Interviewer: The target is Immunity protein 63 domain-containing protein, from bacteria.

Target sequence: MNSHSLSEIKREIEQIGRRLGCPRNCLPTFGFSEDFGCPHIEVNASGLHYVVVERGVELERKTTHDLNDLLYIVFEAVTFSMAGDYELKHRIPGQDSRRILFRRQLELLGSVDADWVTRLRQDQHKILACNPFNDGVESAR

Starting binder sequence: VSAIKAYLDLRIIKTYLRYIEKGDVFDKMSIEEKLDVLNDLQEYAKSLDPEDKKYYSKKIDEYLEKVKN

Predicted starting complex, target first:
């Protein structure tokens, strides 16, 4: 049983977005899909849902009953997008773009929630354990 | 290619293509910087599932042609 309304979730997300300084188009929509790979939030008896639709197909649905978990899912995606914009502006040729991307994402999320930074760092570590940074020396050939 | 790498690479491609389509930063880059970004995305596209690889490689190639012309 959800104790959170869509209106409450919208207010929380918008408040955090303002503190983060994120563009409006980085935030999800609430209760409806814009398609085009843009996320939206659904709330029903089954839980809190983060949903991505593209070309008329639902590509992702992440369900949770915990508001903090939903907010992490949202702001991990928001900070990933903001970090991509930052990397594009500060790109270092020949360097693995994930170096700037991952570092910036942690900096952005850290302005919001310290426990979320710990979670994100662990997730990034899992990725890098299997797919270490590669600064392109071998691939440049 | 691991499922984790393919998922991350897809997220990167989608994110960067959105910013390229907006044009705010990308349009102001030099030809060499534009090619660096687009070639990077082509490399990421190699790890995608066949359907996504075909779709995104085509989109990236279209941008490569625009930059070279």
């Amino acid at each position: 049983m959800n104790s959170h309304s869509l209106s409450e979730i919208k207010r929380e997300i918008e408040q955090i977005g303002r503190r983060l300084g994120c563009p409006r188009n980085c935030l999800p929509t609430f209760g409806f899909s814009e398609d085009f790979g843009c996320p939206h939030i659904e709330v029903n008896a089954s839980g809190l849902h983060y949903v991505v639709v593209e070309r008329g197909v639902e590509l992702e649905r992440k369900t949770t009953h915990d508001l903090n978990d939903l907010l992490y899912i949202v702001f991990e995606a928001v900070t990933f997008s903001m970090a991509g914009d930052y990397e594009l502006k500060h790109r270092i040729p020949g360097q693995d773009s994930r170096r700037i991307l991952f570092r910036r994402q942690l900096e952005l999320l850290g302005s919001v929630d310290a426990d979320w930074v710990t979670r994100l760092r662990q997730d990034q570590h899992k990725i890098l354990a299997c797919n270490p940074f590669n600064d392109g020396v071998e691939s440049a050939r | 290619v691991s499922a984790i790498k393919a998922y991350l690479d897809l997220r990167i491609i989608k994110t960067y293509l959105r910013y390229i389509e907006k044009g705010d930063v990308f349009d102001k880059m030099s030809i060499e910087e534009k090619l660096d970004v687009l070639n990077d995305l082509q490399e990421y596209a190699k790890s995608l599932d066949p359907e996504d690889k075909k779709y995104y490689s085509k989109k990236i190639d279209e941008y490569l042609e625009k930059v070279k012309n």

Designer: Every structure and outcome here is computed, and none has been confirmed by experiment.

Interviewer: Is the binder's Ile12Val mutant predicted to bind more tightly than the starting design?

Designer: No, far less tightly. Ile12, in the first helix, rests against the target's Phe80, Arg98 and Leu101. Valine is only one carbon smaller, yet the mutant has no reliably modelled position on the target. I infer that this largely hydrophobic patch needs isoleucine's full reach.

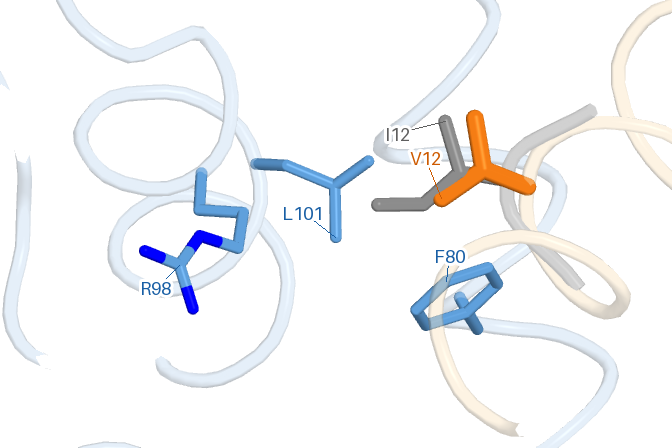
Ile12Val beside the target's Phe80, Arg98 and Leu101, with the old side chain gray, the new one orange and target residues blue. In every panel, a dashed line is a polar contact in that particular model; the description keeps to bonds found in a majority of the models.

Interviewer: Is predicted binding lost with Thr15Val?

Designer: No, it's preserved. Thr15, also in the first helix, only grazes the target's Phe80, Ser81 and Gly84. Valine swaps the hydroxyl for a methyl and sits more firmly against Phe80 and Ser81, without a clear benefit, so threonine stays.

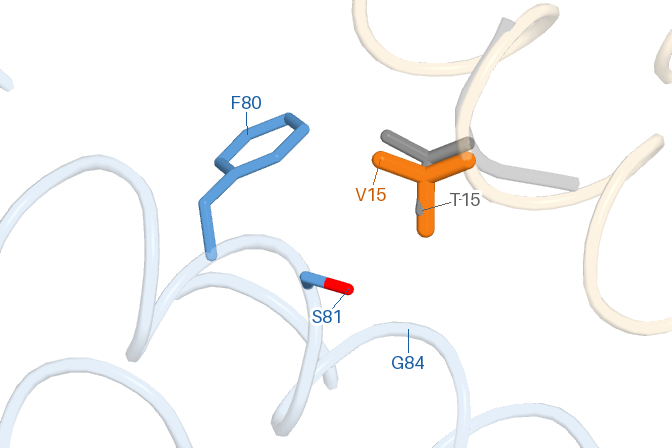
Thr15Val with the target's Phe80, Ser81 and Gly84.

Interviewer: What would you expect Val37Thr to do to binding strength?

Designer: Probably weaken it greatly. Val37, in the second helix, lies against the target's Leu88 and Arg91. Threonine hydrogen-bonds to Arg91 but loses Leu88, and the binder's Met29 and Ile4 lose their contacts too. A polar group seems a poor trade for hydrophobic cover over Leu88.

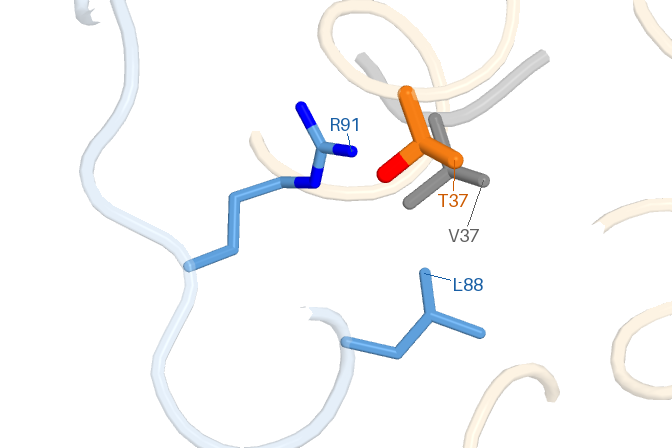
Val37Thr with the target's Leu88 and Arg91.

Interviewer: What is the predicted verdict on Lys5Arg?

Designer: Very unfavourable; modelled binding drops sharply. Either side chain reaches from the first helix to the target's Asn131. The binder's Ile4 leaves the target's Ile127, while its Tyr16 and Asp36 gain contacts. These shifts don't explain so large a drop.

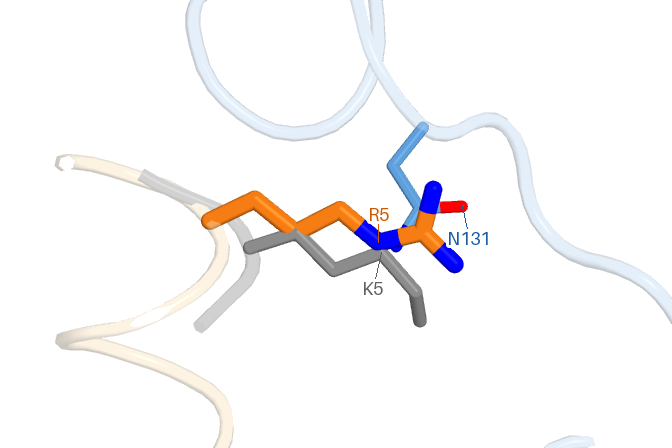
Lys5Arg with the target's Asn131.

Interviewer: How does Tyr16Lys compare with the best design so far in predicted affinity?

Designer: It falls far short. Tyr16, in the first helix, covers the target's Gly84, Glu87 and Leu88 and hydrogen-bonds to Glu87. Lysine keeps Leu88, forms a salt bridge with Glu87 and bonds to the target's Ser97, but leaves Gly84 and brings positive charge near the target's Arg91. Losing the broad ring probably outweighs the new bonds.

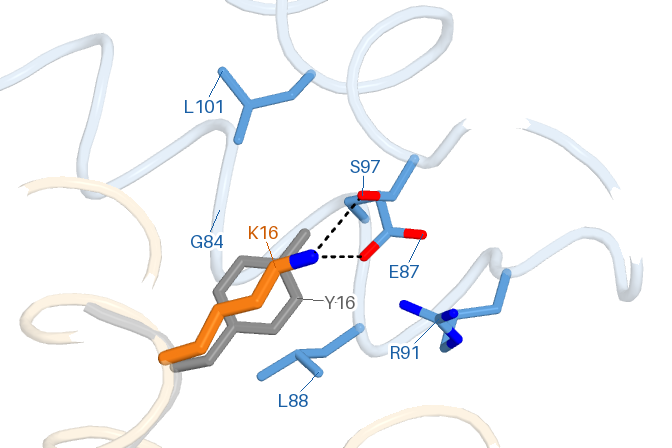
Tyr16Lys with nearby target residues, including Gly84, Glu87, Leu88, Arg91 and Ser97.

Interviewer: Would Lys22Asn be a gain or a loss for predicted binding?

Designer: A loss. Lys22, late in the first helix, just brushes the target's Asn25, and the shorter asparagine makes no lasting contact. So faint a contact hardly accounts for the result.

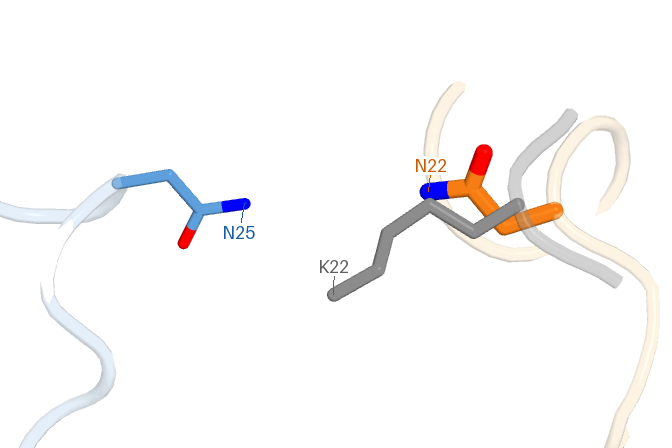
Lys22Asn with the target's Asn25.

Interviewer: Is Tyr16Ser predicted to bind more tightly than the best design so far?

Designer: No, much less tightly. Serine keeps a hydroxyl but is too short to preserve tyrosine's contacts with the target's Gly84, Glu87 and Leu88. The binder's Tyr19 also stops resting against the target's Ser81. As with lysine, the missing ring is the likely cause.

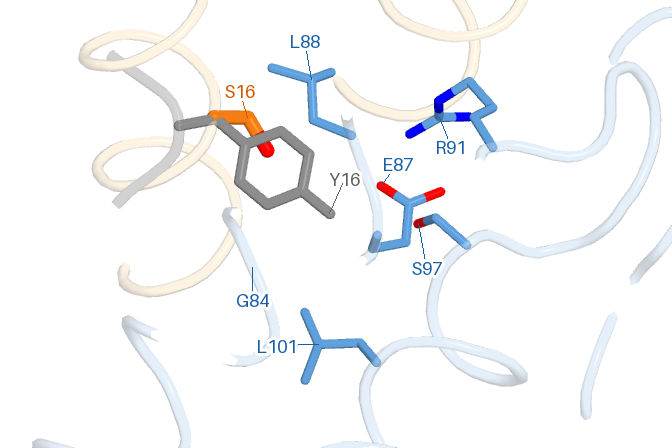
Tyr16Ser with nearby target residues, including Gly84, Glu87 and Leu88.

Interviewer: Is computed binding lost with Asp36Ser?

Designer: Yes, it declines. Asp36, in the second helix, forms a salt bridge with the target's Arg91. Neutral serine only skims Arg91 and neighbouring Pro93, which suggests that the charge pairing matters.

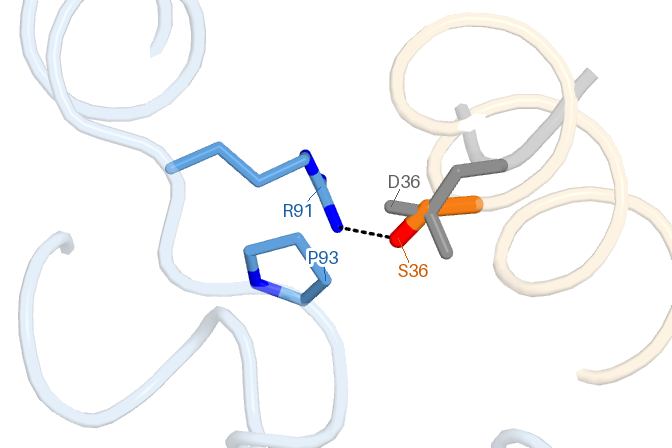
Asp36Ser with the target's Arg91 and Pro93.

Interviewer: What do you expect Tyr44Arg to do to binding?

Designer: Probably strengthen it. Tyr44, in the second helix, hydrogen-bonds to the target's Ser97. Arginine keeps that bond and adds a salt bridge with the target's Asp96, which apparently outweighs its closeness to the target's positive Arg98. This mutant becomes the best design so far, and Arg44 is carried forward.

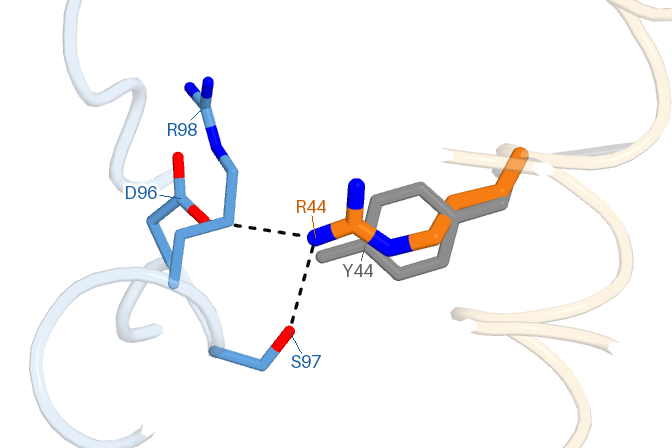
Tyr44Arg with the target's Asp96, Ser97 and Arg98.

Interviewer: What verdict do the predictions give Val25Ala together with Val37Ala?

Designer: Strongly unfavourable; computed binding goes well down. The binder's loop residue Val25 touches the target's Leu88 and Lys89, whereas alanine keeps only Lys89. Ala37 scarcely reaches the target's Leu88 and Arg91. Both substitutions uncover Leu88, a plausible cause, but I can't divide the blame between them.

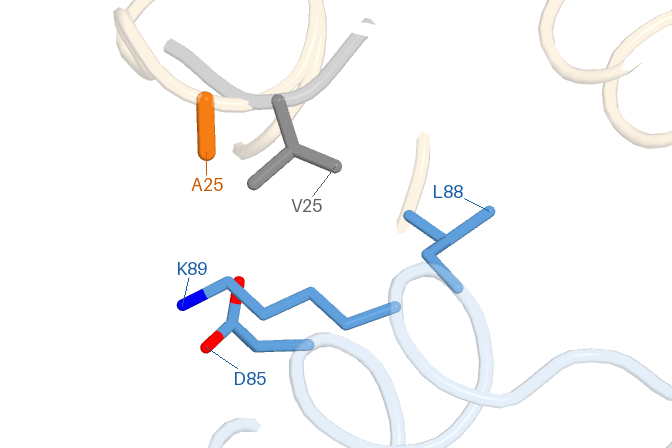
Val25Ala with the target's Asp85, Leu88 and Lys89.

Interviewer: How does Leu8Phe compare with the best design so far in modelled affinity?

Designer: It falls short. From the first helix, both side chains meet the target's Phe80, Arg98, Phe102 and Ile127. With phenylalanine, the binder's Thr15 gains contact with Phe80, but its Ile12 loses the target's Leu101. The bulkier ring may disturb its neighbours' fit.

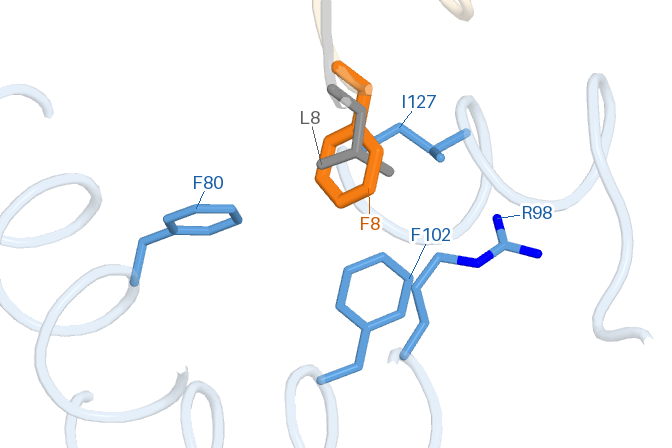
Leu8Phe with the target's Phe80, Arg98, Phe102 and Ile127.

Interviewer: Is Arg11Lys a predicted gain or loss?

Designer: A loss. Arg11, in the first helix, forms a salt bridge with the target's Glu76 and lies against its Phe80. Lysine does both too, so the contacts don't explain the difference. Possibly arginine's flat end suits this surface better.

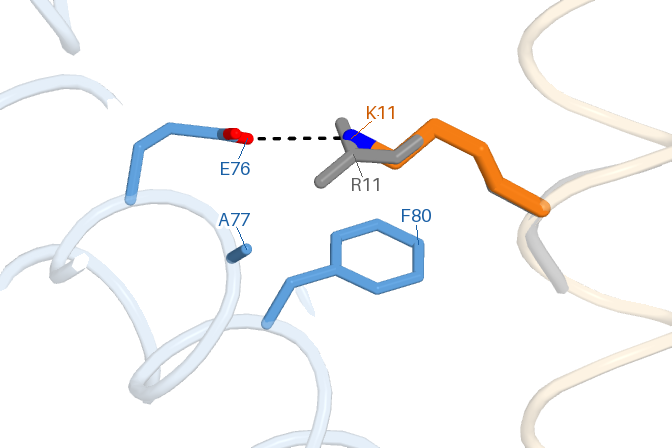
Arg11Lys with the target's Glu76, Ala77 and Phe80.

Interviewer: Does Tyr56Phe bind more tightly than the best design so far, as modelled?

Designer: No, about as tightly. By now Tyr56, in the third helix, is only marginally in touch with the target's Glu54, and phenylalanine has no stable contact. The hydroxyl seems to contribute little, though tyrosine stays.

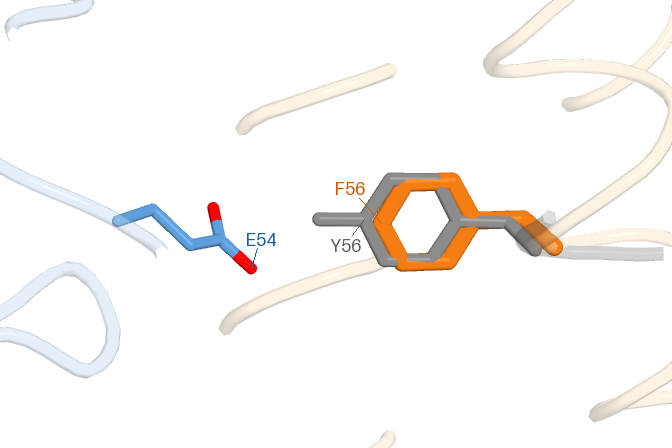
Tyr56Phe with the target's Glu54.

Interviewer: Is predicted binding lost with Arg11His?

Designer: Yes, it declines steeply. Histidine still touches the target's Phe80, but gives up the salt bridge to its Glu76 and hydrogen-bonds to its Glu60 instead. The shorter side chain apparently can't span Phe80 and Glu76 together.

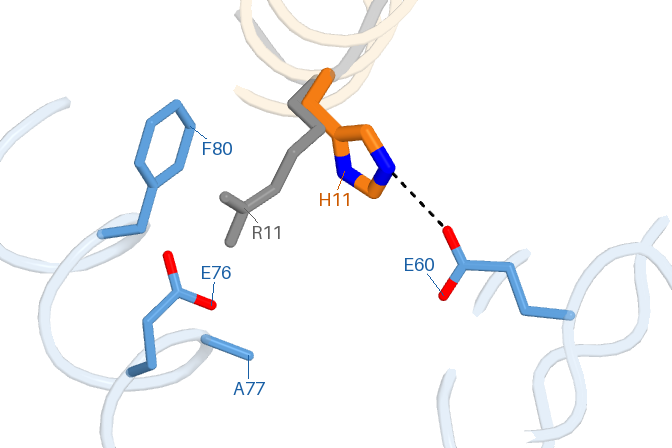
Arg11His with the target's Glu60, Glu76, Ala77 and Phe80.

Interviewer: What effect on binding would you expect from Tyr19Leu?

Designer: It probably strengthens it. Tyr19, in the first helix, hydrogen-bonds to the side chain and backbone of the target's Ser81 and touches its Asp85 and Leu88. Leucine gives up Ser81, keeps the other two and settles against the target's Gly84. A compact hydrophobic fit seems worth more than those bonds. With Leu19 added to Arg44, this is now the best design so far.

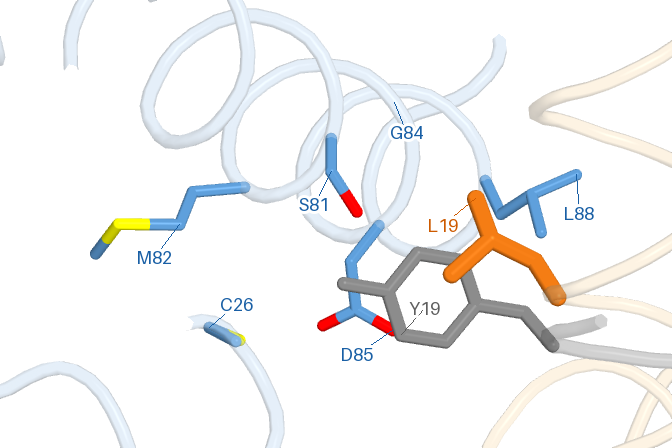
Tyr19Leu with nearby target residues, including Ser81, Gly84, Asp85 and Leu88.

Interviewer: What is the computed verdict on Tyr16Val with Val37Asn?

Designer: Very unfavourable; predicted binding plunges. The binder's Tyr16 and Val37 both normally cover the target's Leu88, and this mutant has no dependable modelled placement, so I can't describe new contacts. Shrinking one side chain and making the other polar echoes earlier losses, and either could be responsible.

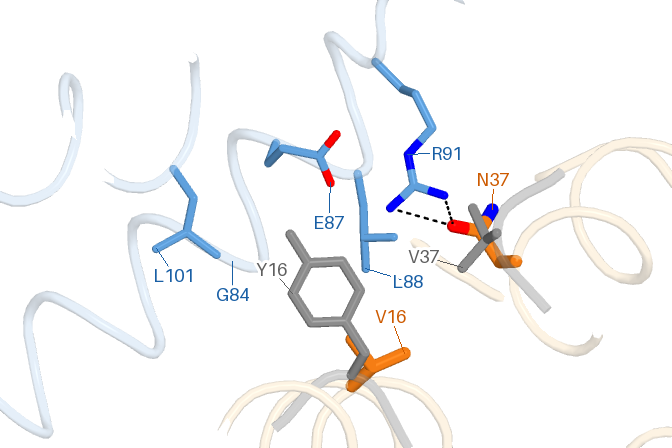
Tyr16Val and Val37Asn with the target's Gly84, Glu87, Leu88, Arg91 and Leu101.

Interviewer: How does Arg11Tyr with Asp24Asn compare with the best design so far in predicted affinity?

Designer: It matches it closely. Tyrosine replaces the salt bridge to the target's Glu76 with a hydrogen bond and still lies against its Phe80, although the binder's Leu8 loses Phe80. The binder's loop position 24 makes no consistent contact either way. A long, flat side chain reaching Glu76 may matter more than charge at position 11, though the paired substitution leaves that uncertain. Neither is kept.

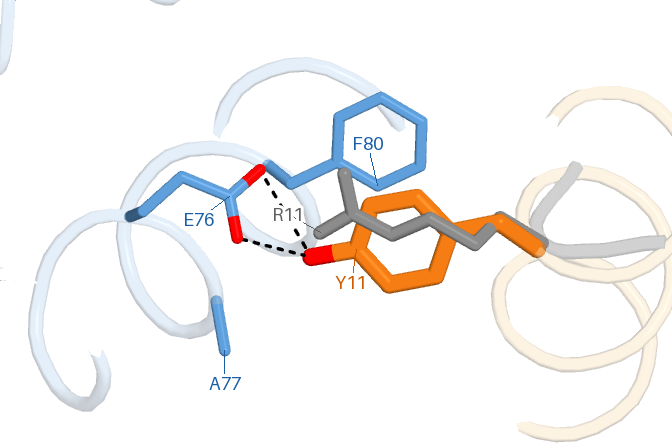
Arg11Tyr with the target's Glu76, Ala77 and Phe80.

Interviewer: Would Tyr16Asp be a gain or a loss for modelled binding?

Designer: A loss. Aspartate gives up the ring's contacts with the target's Gly84 and Leu88 and puts negative charge beside its Glu87. It forms a salt bridge with the target's Arg91, but the binder's Asp36 loses its own. Again, a charge pair seems unable to replace the ring.

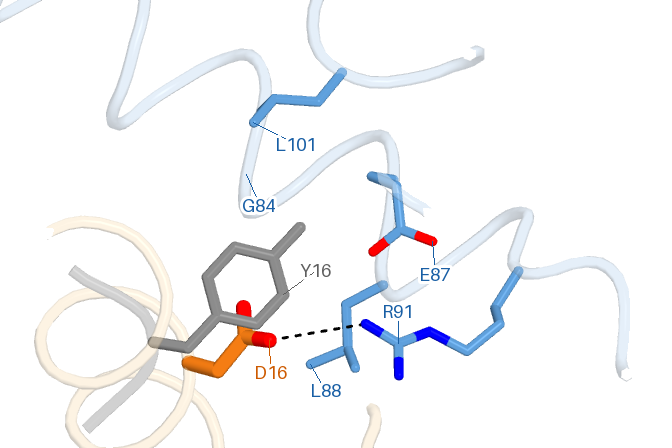
Tyr16Asp with the target's Gly84, Glu87, Leu88, Arg91 and Leu101.

Interviewer: Is Val1Ser with Val25Thr predicted to bind more tightly than the best design so far?

Designer: Yes, more tightly. Thr25 keeps valine's contacts with the target's Leu88 and Lys89 and adds a hydrogen bond to its Asp85. At the binder's tip, Ser1 lightly meets the target's Cys130 and Asn131, where valine had no lasting contact. The binder's Arg18 also bonds to the backbone of the target's Gly37, and its Tyr55 meets the target's Arg55, while its Leu8 leaves the target's Ile127. The Asp85 bond is a plausible contributor, but neither substitution is isolated. Both are kept.

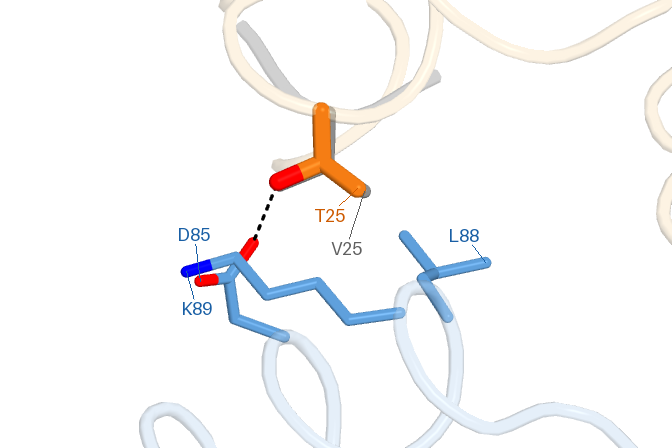
Val25Thr with the target's Asp85, Leu88 and Lys89.

Interviewer: Which design is best overall?

Designer: That last mutant, combining Val1Ser, Tyr19Leu, Val25Thr and Tyr44Arg. It is predicted to bind far better than the start, with a confidently modelled interface.

Final sequence: SSAIKAYLDLRIIKTYLRLIEKGDTFDKMSIEEKLDVLNDLQERAKSLDPEDKKYYSKKIDEYLEKVKN

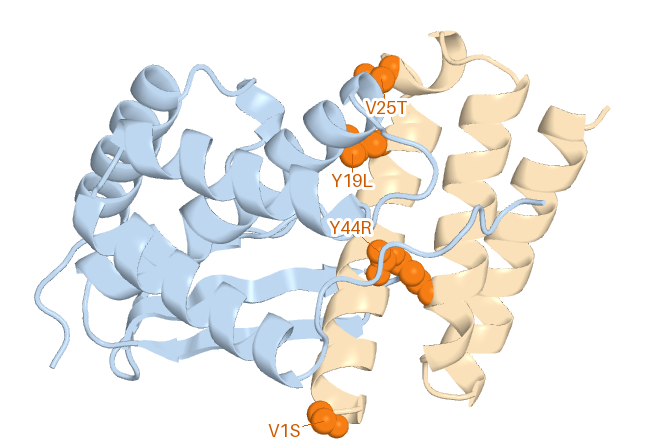
The final complex, with the target pale blue, the binder pale orange and side chains that differ from the start as orange spheres.

Interviewer: What does this target want from a binder?

Designer: The predictions favour close hydrophobic cover along the target helix bearing Phe80, Gly84 and Leu88. On the binder, that means leucine at 8 and isoleucine at 12 facing the area around the target's Phe80 and Leu101, then tyrosine at 16, leucine at 19 and valine at 37 around its Leu88. Binder position 25 appears to suit threonine, which touches that leucine while bonding to the target's Asp85.

Around this core, they favour matched polar partners: the binder's Asp36 for the target's Arg91, its Arg44 for the target's Asp96, and arginine, or perhaps tyrosine, at 11 for the target's Glu76. The binder's Lys5 and Lys22 are worth keeping, for unclear reasons, while its positions 15 and 56 tolerate conservative changes.

They argue against shrinking binder residue 12, enlarging 8, shortening 11, removing the ring at 16 or making 37 polar. New hydrogen bonds and salt bridges seem to pay off most when the existing hydrophobic contacts around the target's Leu88 survive.